# Substitutions in a minibinder against oligoribonuclease

The target was oligoribonuclease: MAANENRLVWLDMEMTGLDPEKERIIEVAVVVTEADLTVVAEGPVLVVHQPDSLLDAMDNWNKSTHGKSGLIEKVKASTLGEAQAEQILLEFLAEHVPAGKSPLCGNTISQDRRFMYAYMPNLERFFHYRNLDVSTLKELARRWAPAVYKGFDKKSRHEALADIYESIDELKYYREHLLKV

The starting binder was: MEAKFIFTKKRRYYVVKNDDGTYSLYDLNISILLGIMSYEELKRKAKELDYELYEKVIKRWPQ

Predicted structure:
């Protein structure tokens, strides 16, 4: 079995909101790890351009969050569309991971898969259909080991790359404190 | 040959060879297309920006 087949691809997106029928992608990043969670390679952090009308229509939470982080200004300045950003990520991933092998890794990652299905379908098909969703372990910890659940200090910076590393750290934390491995 | 991609070590610069023989050069740190240019202009611009990028360009398209 080739060593690259067990690598994990971690992804996070920022969006204009929650509904993929109305909202669009504004930031995306990926990180490749070995199965033991050692970082192999960090992909580019890509900001996706969206029209002012979409940005102005965001709810107050999204306007405040993405305004304070400086993401809105970067979105306006970006010259990348969703399809171009998708192509760049696929080129990066092809250097490190065979297509179709990695689950989609992250936190509440089914939401990101919904947006990929709508706007980055080739990237969505690059992943195996299974998810490695750290939020599943979070929900088990909350119910079975509340002290473990409370022991992880989540920042949730709402920045794609920072949130990826937080998800990796959260899984490492559950490996040590929740799982028998 | 067609539509080739080049990343630098830090994934900052990204180059596509277009079907029409021109080259698109991106700065991915800011997600901006820097320009669409000829091969000679690409070499000159790459040398100004980042020597690793320049080395990768001439190695990838040795002409």
């Amino acid at each position: 079995m080739a060593a690259n087949e067990n690598r994990l691809v971690w992804l996070d997106m920022e969006m204009t909101g929650l509904d993929p029928e109305k909202e669009r992608i504004i930031e995306v990043a990926v990180v490749v790890t070995e199965a033991d969670l050692t970082v192999v390679a960090e992909g580019p952090v890509l900001v996706v351009h969206q029209p002012d009308s979409l940005l102005d229509a965001m709810d107050n939470w999204n306007k405040s969050t993405h305004g304070k982080s400086g993401l809105i200004e970067k979105v306006k300045a970006s010259t990348l569309g969703e399809a171009q950003a998708e192509q760049i990520l696929l080129e990066f991933l092809a250097e490190h991971v065979p297509a179709g092998k990695s689950p989609l890794c992250g936190n509440t990652i089914s939401q990101d898969r919904r947006f990929m299905y709508a706007y980055m379908p080739n990237l969505e098909r690059f992943f195996h259909y299974r998810n490695l969703d750290v939020s599943t372990l979070k929900e088990l910890a909350r119910r079975w080991a509340p002290a473990v659940y409370k022991g992880f200090d989540k920042k949730s910076r709402h920045e794609a790359l920072a949130d990826i590393y937080e998800s990796i750290d959260e899984l490492k934390y559950y490996r040590e404190h929740l799982l028998k491995v | 040959m067609e539509a080739k991609f080049i990343f630098t070590k830090k994934r900052r610069y990204y180059v596509v060879k277009n079907d029409d023989g021109t080259y698109s050069l991106y700065d991915l740190n800011i997600s901006i297309l820097l320009g669409i240019m000829s091969y000679e202009e690409l070499k000159r611009k790459a040398k100004e920006l980042d020597y690793e990028l320049y080395e990768k360009v001439i190695k990838r398209w040795p002409q």

All structures and binding outcomes described here came from computational predictions, not measurements.

## The binder's first two strands

The first trial changed binder Phe7 to Asn, removing a first-strand ring that lay against the target's helical Ile88, Glu91 and Phe92. The prediction was that, should this substitution be made, recognition of the target would improve. Asn7 made no lasting contact, but the binder shifted: its Phe5 reached target Ile88 and Phe92, and its Arg12 hydrogen-bonded to the backbone of target Glu42. This new seating probably outweighed the lost contacts. The variant became the baseline, the design that further trials built on and were compared with.

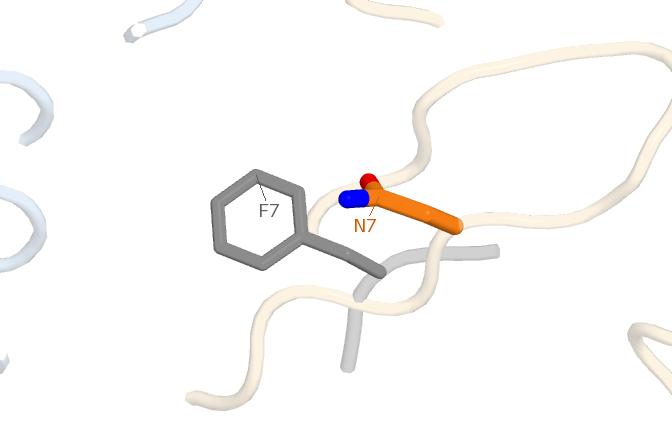
Binder Phe7 (gray) to Asn (orange), with the old binder laid onto the new pose; target residues, otherwise blue, are too distant to appear. The close-ups each come from a single predicted structure, whose polar contacts are dashed; the text goes by what most predictions agree on, which may be fewer bonds.

Binder Phe5 to Tyr added a hydroxyl to the first-strand ring that now touched target Ile88, Glu91 and Phe92. With this substitution, the modelled association seemed to deteriorate. Tyr5 met target Pro44 and Phe92 and hydrogen-bonded through its backbone to Glu91, but lost Ile88, possibly a poor trade.

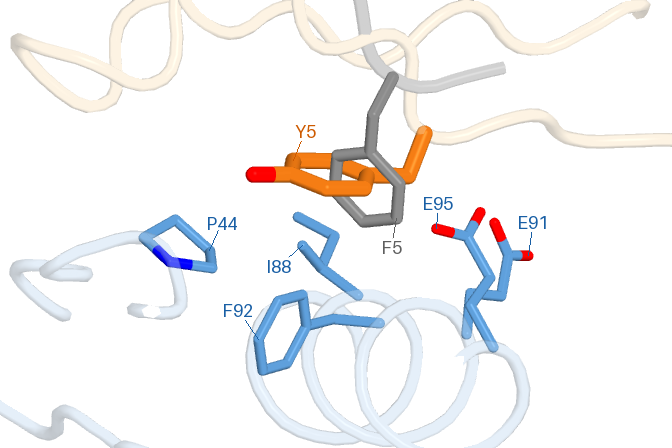
Binder Phe5 to Tyr, with target Pro44, Ile88, Glu91 and Phe92.

On the second strand, binder Tyr14 to Glu replaced a ring resting on target Ile88 and Glu91. The predicted outcome was a large loss of affinity. No reliable binding arrangement emerged. A carboxylate would probably cover the nonpolar Ile88 poorly and repel Glu91.

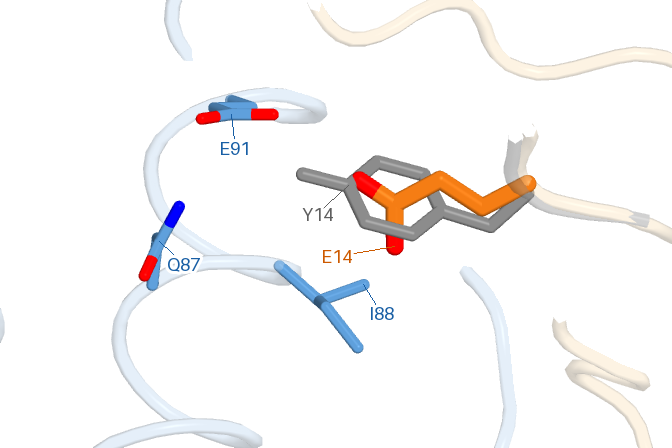
Binder Tyr14 to Glu, laid onto the earlier pose beside target Gln87, Ile88 and Glu91.

## The binder's loop and fourth strand

Binder Leu28 to Val shortened a loop side chain that touched target Pro44 and Ile88. The computed verdict was far worse binding. Val28 kept Pro44 but lost Ile88, suggesting that leucine's length was needed to span the target's loop and helix.

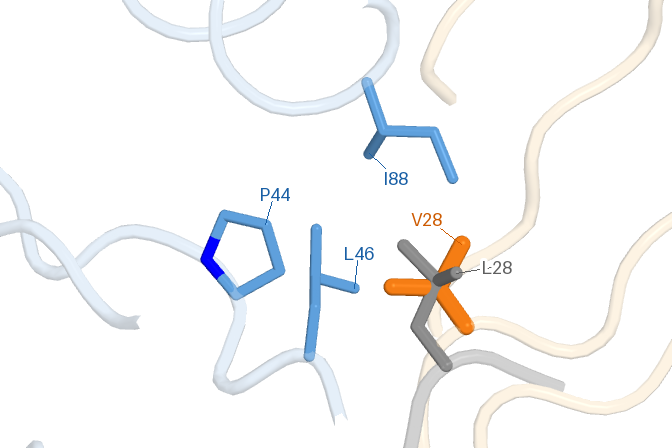
Binder Leu28 to Val, with target Pro44, Leu46 and Ile88.

Binder Leu33 to Ser altered a fourth-strand residue whose backbone hydrogen-bonded to Thr79 in a target loop. Introducing serine was predicted to lower binding. The backbone bond survived, while binder Ile32 lost touch with target Ala77. These contacts offered no clear explanation.

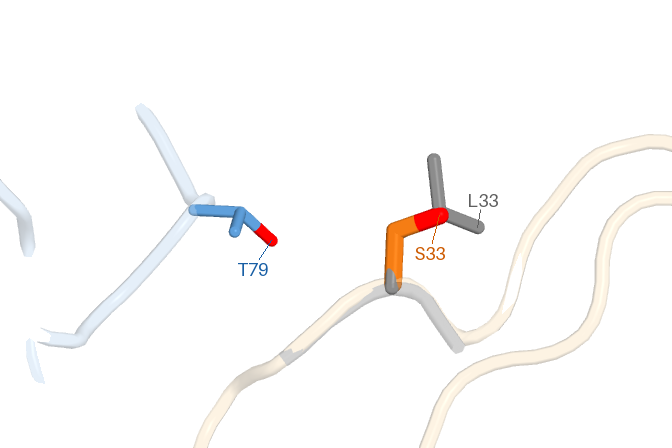
Binder Leu33 to Ser, beside target Thr79.

## Around target Pro44, Ile88 and Phe92

Binder Phe5 to Asp put a short acid in place of the ring covering target Ile88, Glu91 and Phe92. This binder was expected to bind far less avidly than the baseline. Asp5 had no stable partner, the pose shifted, and binder Arg12 let go of target Glu42 and Pro44. Lost nonpolar packing and repulsion from Glu91 were plausible causes.

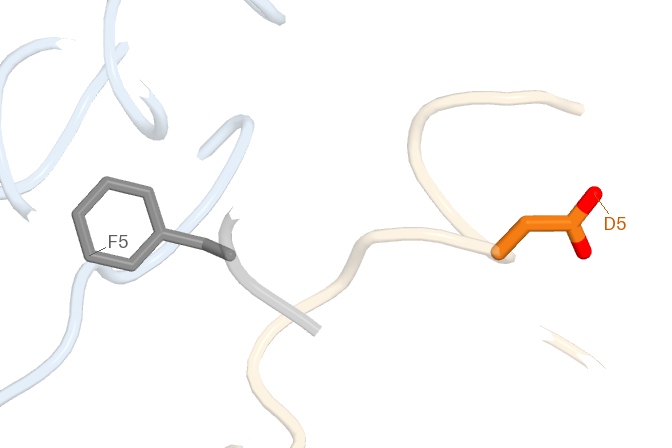
Binder Phe5 to Asp, with the old binder laid onto the new pose and no target residue near enough to draw.

Binder Phe5 to Trp enlarged the ring that met those same three target residues. Should it be made, the prediction ran, recognition would deteriorate sharply. Trp5 touched target Pro44, Ile88 and Phe92 but no longer Glu91. The larger ring may have fitted awkwardly, although the contacts did not explain so large a drop.

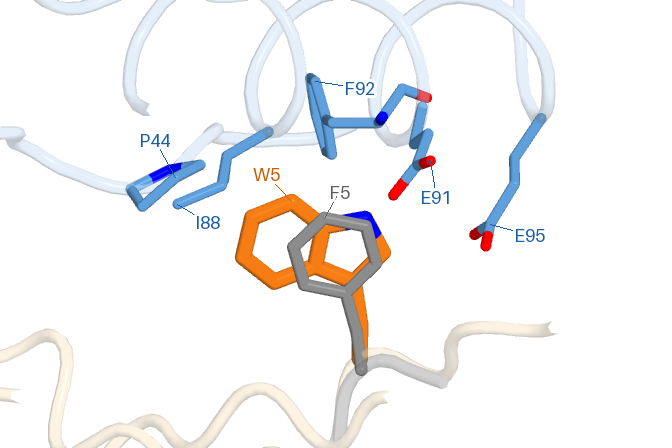
Binder Phe5 to Trp, with target Pro44, Ile88, Glu91 and Phe92.

Binder Leu28 to Pro replaced the side chain bridging target Pro44 and Ile88. With proline, the modelled association seemed to deteriorate greatly. The binder could not be placed with confidence. Proline has little reach and restricts the backbone, and either property could have disrupted the loop's fit.

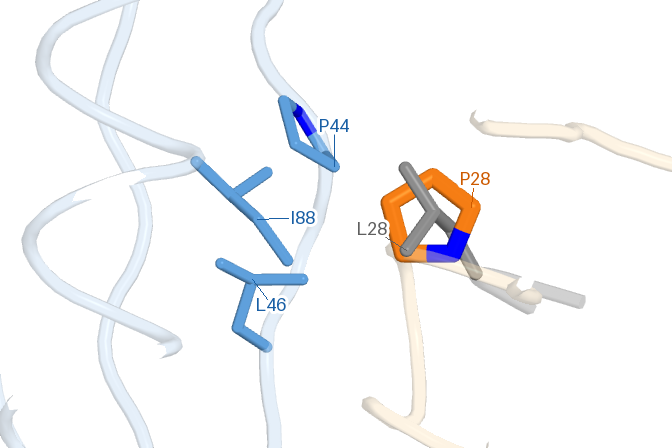
Binder Leu28 to Pro, laid onto the earlier pose beside target Pro44, Leu46 and Ile88.

## In and beside the target's loops

Binder Leu33 to Asp placed a charge on the residue whose backbone bonded to target Thr79. The predicted outcome was essentially unchanged affinity. The bond persisted, as a backbone bond can with different side chains. Binder Ile32 exchanged target Ala77 for Ser78, and binder Arg12 gained a hydrogen bond to the backbone of target Gly43. These gains, absent with serine, may have offset the loss of leucine.

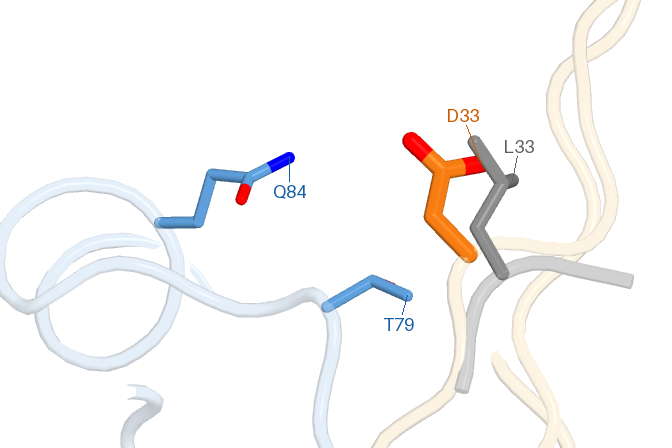
Binder Leu33 to Asp, with target Thr79 and Gln84.

Binder Arg12 to Lys changed a second-strand residue that hydrogen-bonded to the backbone of target Glu42 and leaned on Pro44. The computed verdict was no real difference. Lys12 formed a salt bridge with Glu42, which probably compensated for arginine's contacts. The baseline kept Arg12, as it had kept Leu33.

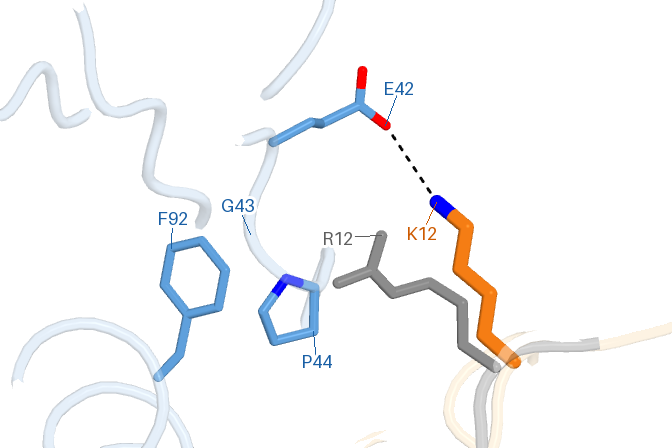
Binder Arg12 to Lys, with target Glu42, Gly43, Pro44 and Phe92.

Binder Arg12 to Val put a short, uncharged residue where arginine had reached target Glu42 and Pro44. Introducing valine was predicted to lower binding. Val12 made no consistent contact. Together with the lysine result, this suggested a need for length, positive charge or both.

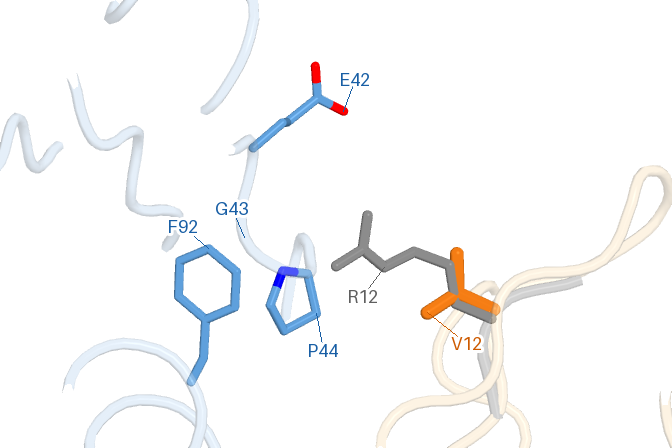
Binder Arg12 to Val, with target Glu42, Gly43, Pro44 and Phe92.

Binder Leu28 to Met exchanged the branched side chain on target Pro44 and Ile88 for an unbranched one. This binder was expected to bind much less avidly than the baseline. Its position on the target was uncertain, leaving no contacts to interpret. Alongside valine and proline, methionine suggested that leucine's particular shape mattered beyond its nonpolar character.

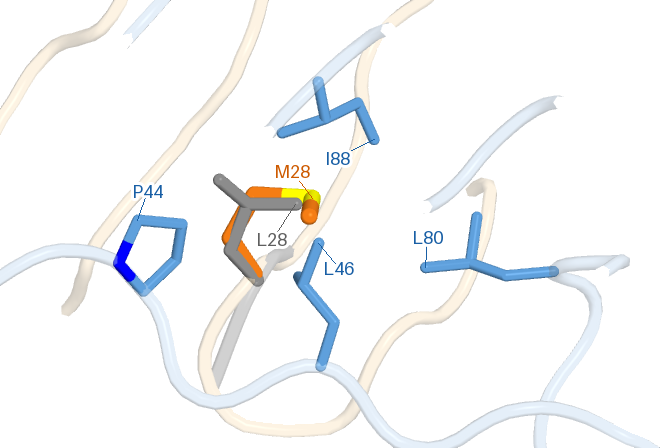
Binder Leu28 to Met, laid onto the earlier pose beside target Pro44, Leu46, Leu80 and Ile88.

## The strands facing target Glu91 and Glu42

The next trial combined three binder substitutions: Ala3 to Ser, Phe5 to Tyr and Tyr13 to Trp. Ala3 had only grazed target Glu91, Phe5 had covered Ile88, Glu91 and Phe92, and Tyr13 had lacked a regular target partner. Should all three be made, recognition was predicted to improve.

Ser3 hydrogen-bonded to target Glu91. Tyr5 kept phenylalanine's three contacts, added target Pro44 and bonded through its backbone to Glu91, while Trp13 made no lasting contact. Among other changes, binder Arg12 gained a salt bridge with target Glu42, and binder Leu28 traded target Pro44 for Leu46. Tyr5 alone had been unfavorable, so its companions apparently mattered, but no single substitution could be credited. All three entered the baseline.

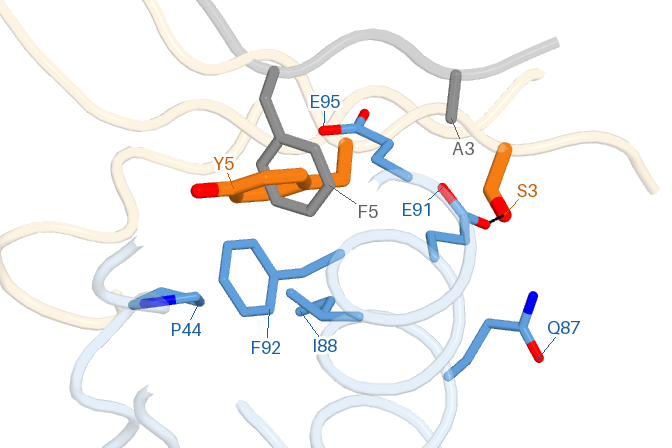
Binder Phe5 to Tyr and Ala3 to Ser, with target Pro44, Gln87, Ile88, Glu91 and Phe92.

Binder Tyr14 to Trp enlarged a ring that, in this baseline, touched only target Ile88. With tryptophan, the modelled association seemed to improve greatly. Trp14 lay against target Leu80, Gln84, Gln87 and Ile88 and hydrogen-bonded to Glu91. An indole offers both a broad nonpolar face and an NH donor, which probably suited this stretch of helix with its nearby acid. The substitution was carried forward.

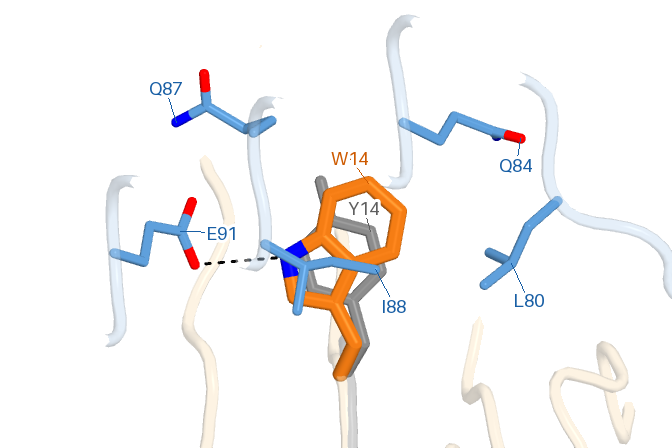
Binder Tyr14 to Trp, with target Leu80, Gln84, Gln87, Ile88 and Glu91.

Binder Arg12 to Lys was then tried in the new baseline, where arginine held target Glu42 by a salt bridge and a hydrogen bond to its backbone, and rested on Gly43 and Pro44. The predicted outcome was about the same affinity. Lys12 kept the packing but lost both links to Glu42, while binder Leu28 regained target Pro44. Reach may therefore have mattered more than any particular bond to Glu42. Arg12 was retained.

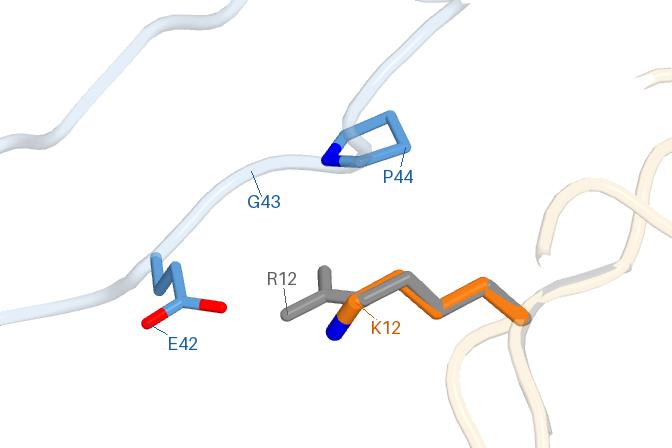
Binder Arg12 to Lys, with target Glu42, Gly43 and Pro44.

## The whole interface

The best design carried Ala3 to Ser, Phe5 to Tyr, Phe7 to Asn, Tyr13 to Trp and Tyr14 to Trp. It had a confidently modelled interface and was predicted to bind far better than the starting binder.

Its sequence was: MESKYINTKKRRWWVVKNDDGTYSLYDLNISILLGIMSYEELKRKAKELDYELYEKVIKRWPQ

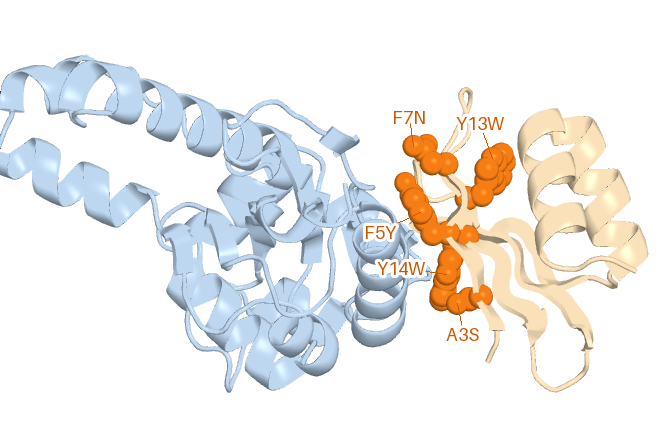
The final complex, with the target pale blue, the binder pale orange and side chains that differ from the start as orange spheres.

The predictions favored closely fitted nonpolar side chains around target Ile88: tryptophan at binder position 14, leucine at 28 and a single aromatic ring at 5. Tyrosine at 5 was favored only together with Ser3 and Trp13, and asparagine was preferred to phenylalanine at 7.

Around that core, they favored a long, positively charged residue at binder position 12 and hydrogen-bond donors facing target Glu91. Binder Tyr26 and Ser31, never varied, both contacted target Leu80, and the backbones of binder residues 31 and 33 bonded to target Thr79. Position 33 accepted leucine or aspartate.

The choices to avoid in the binder, by these predictions, were acids at 5 or 14, tryptophan at 5, valine at 12, serine at 33, and valine, proline or methionine at 28.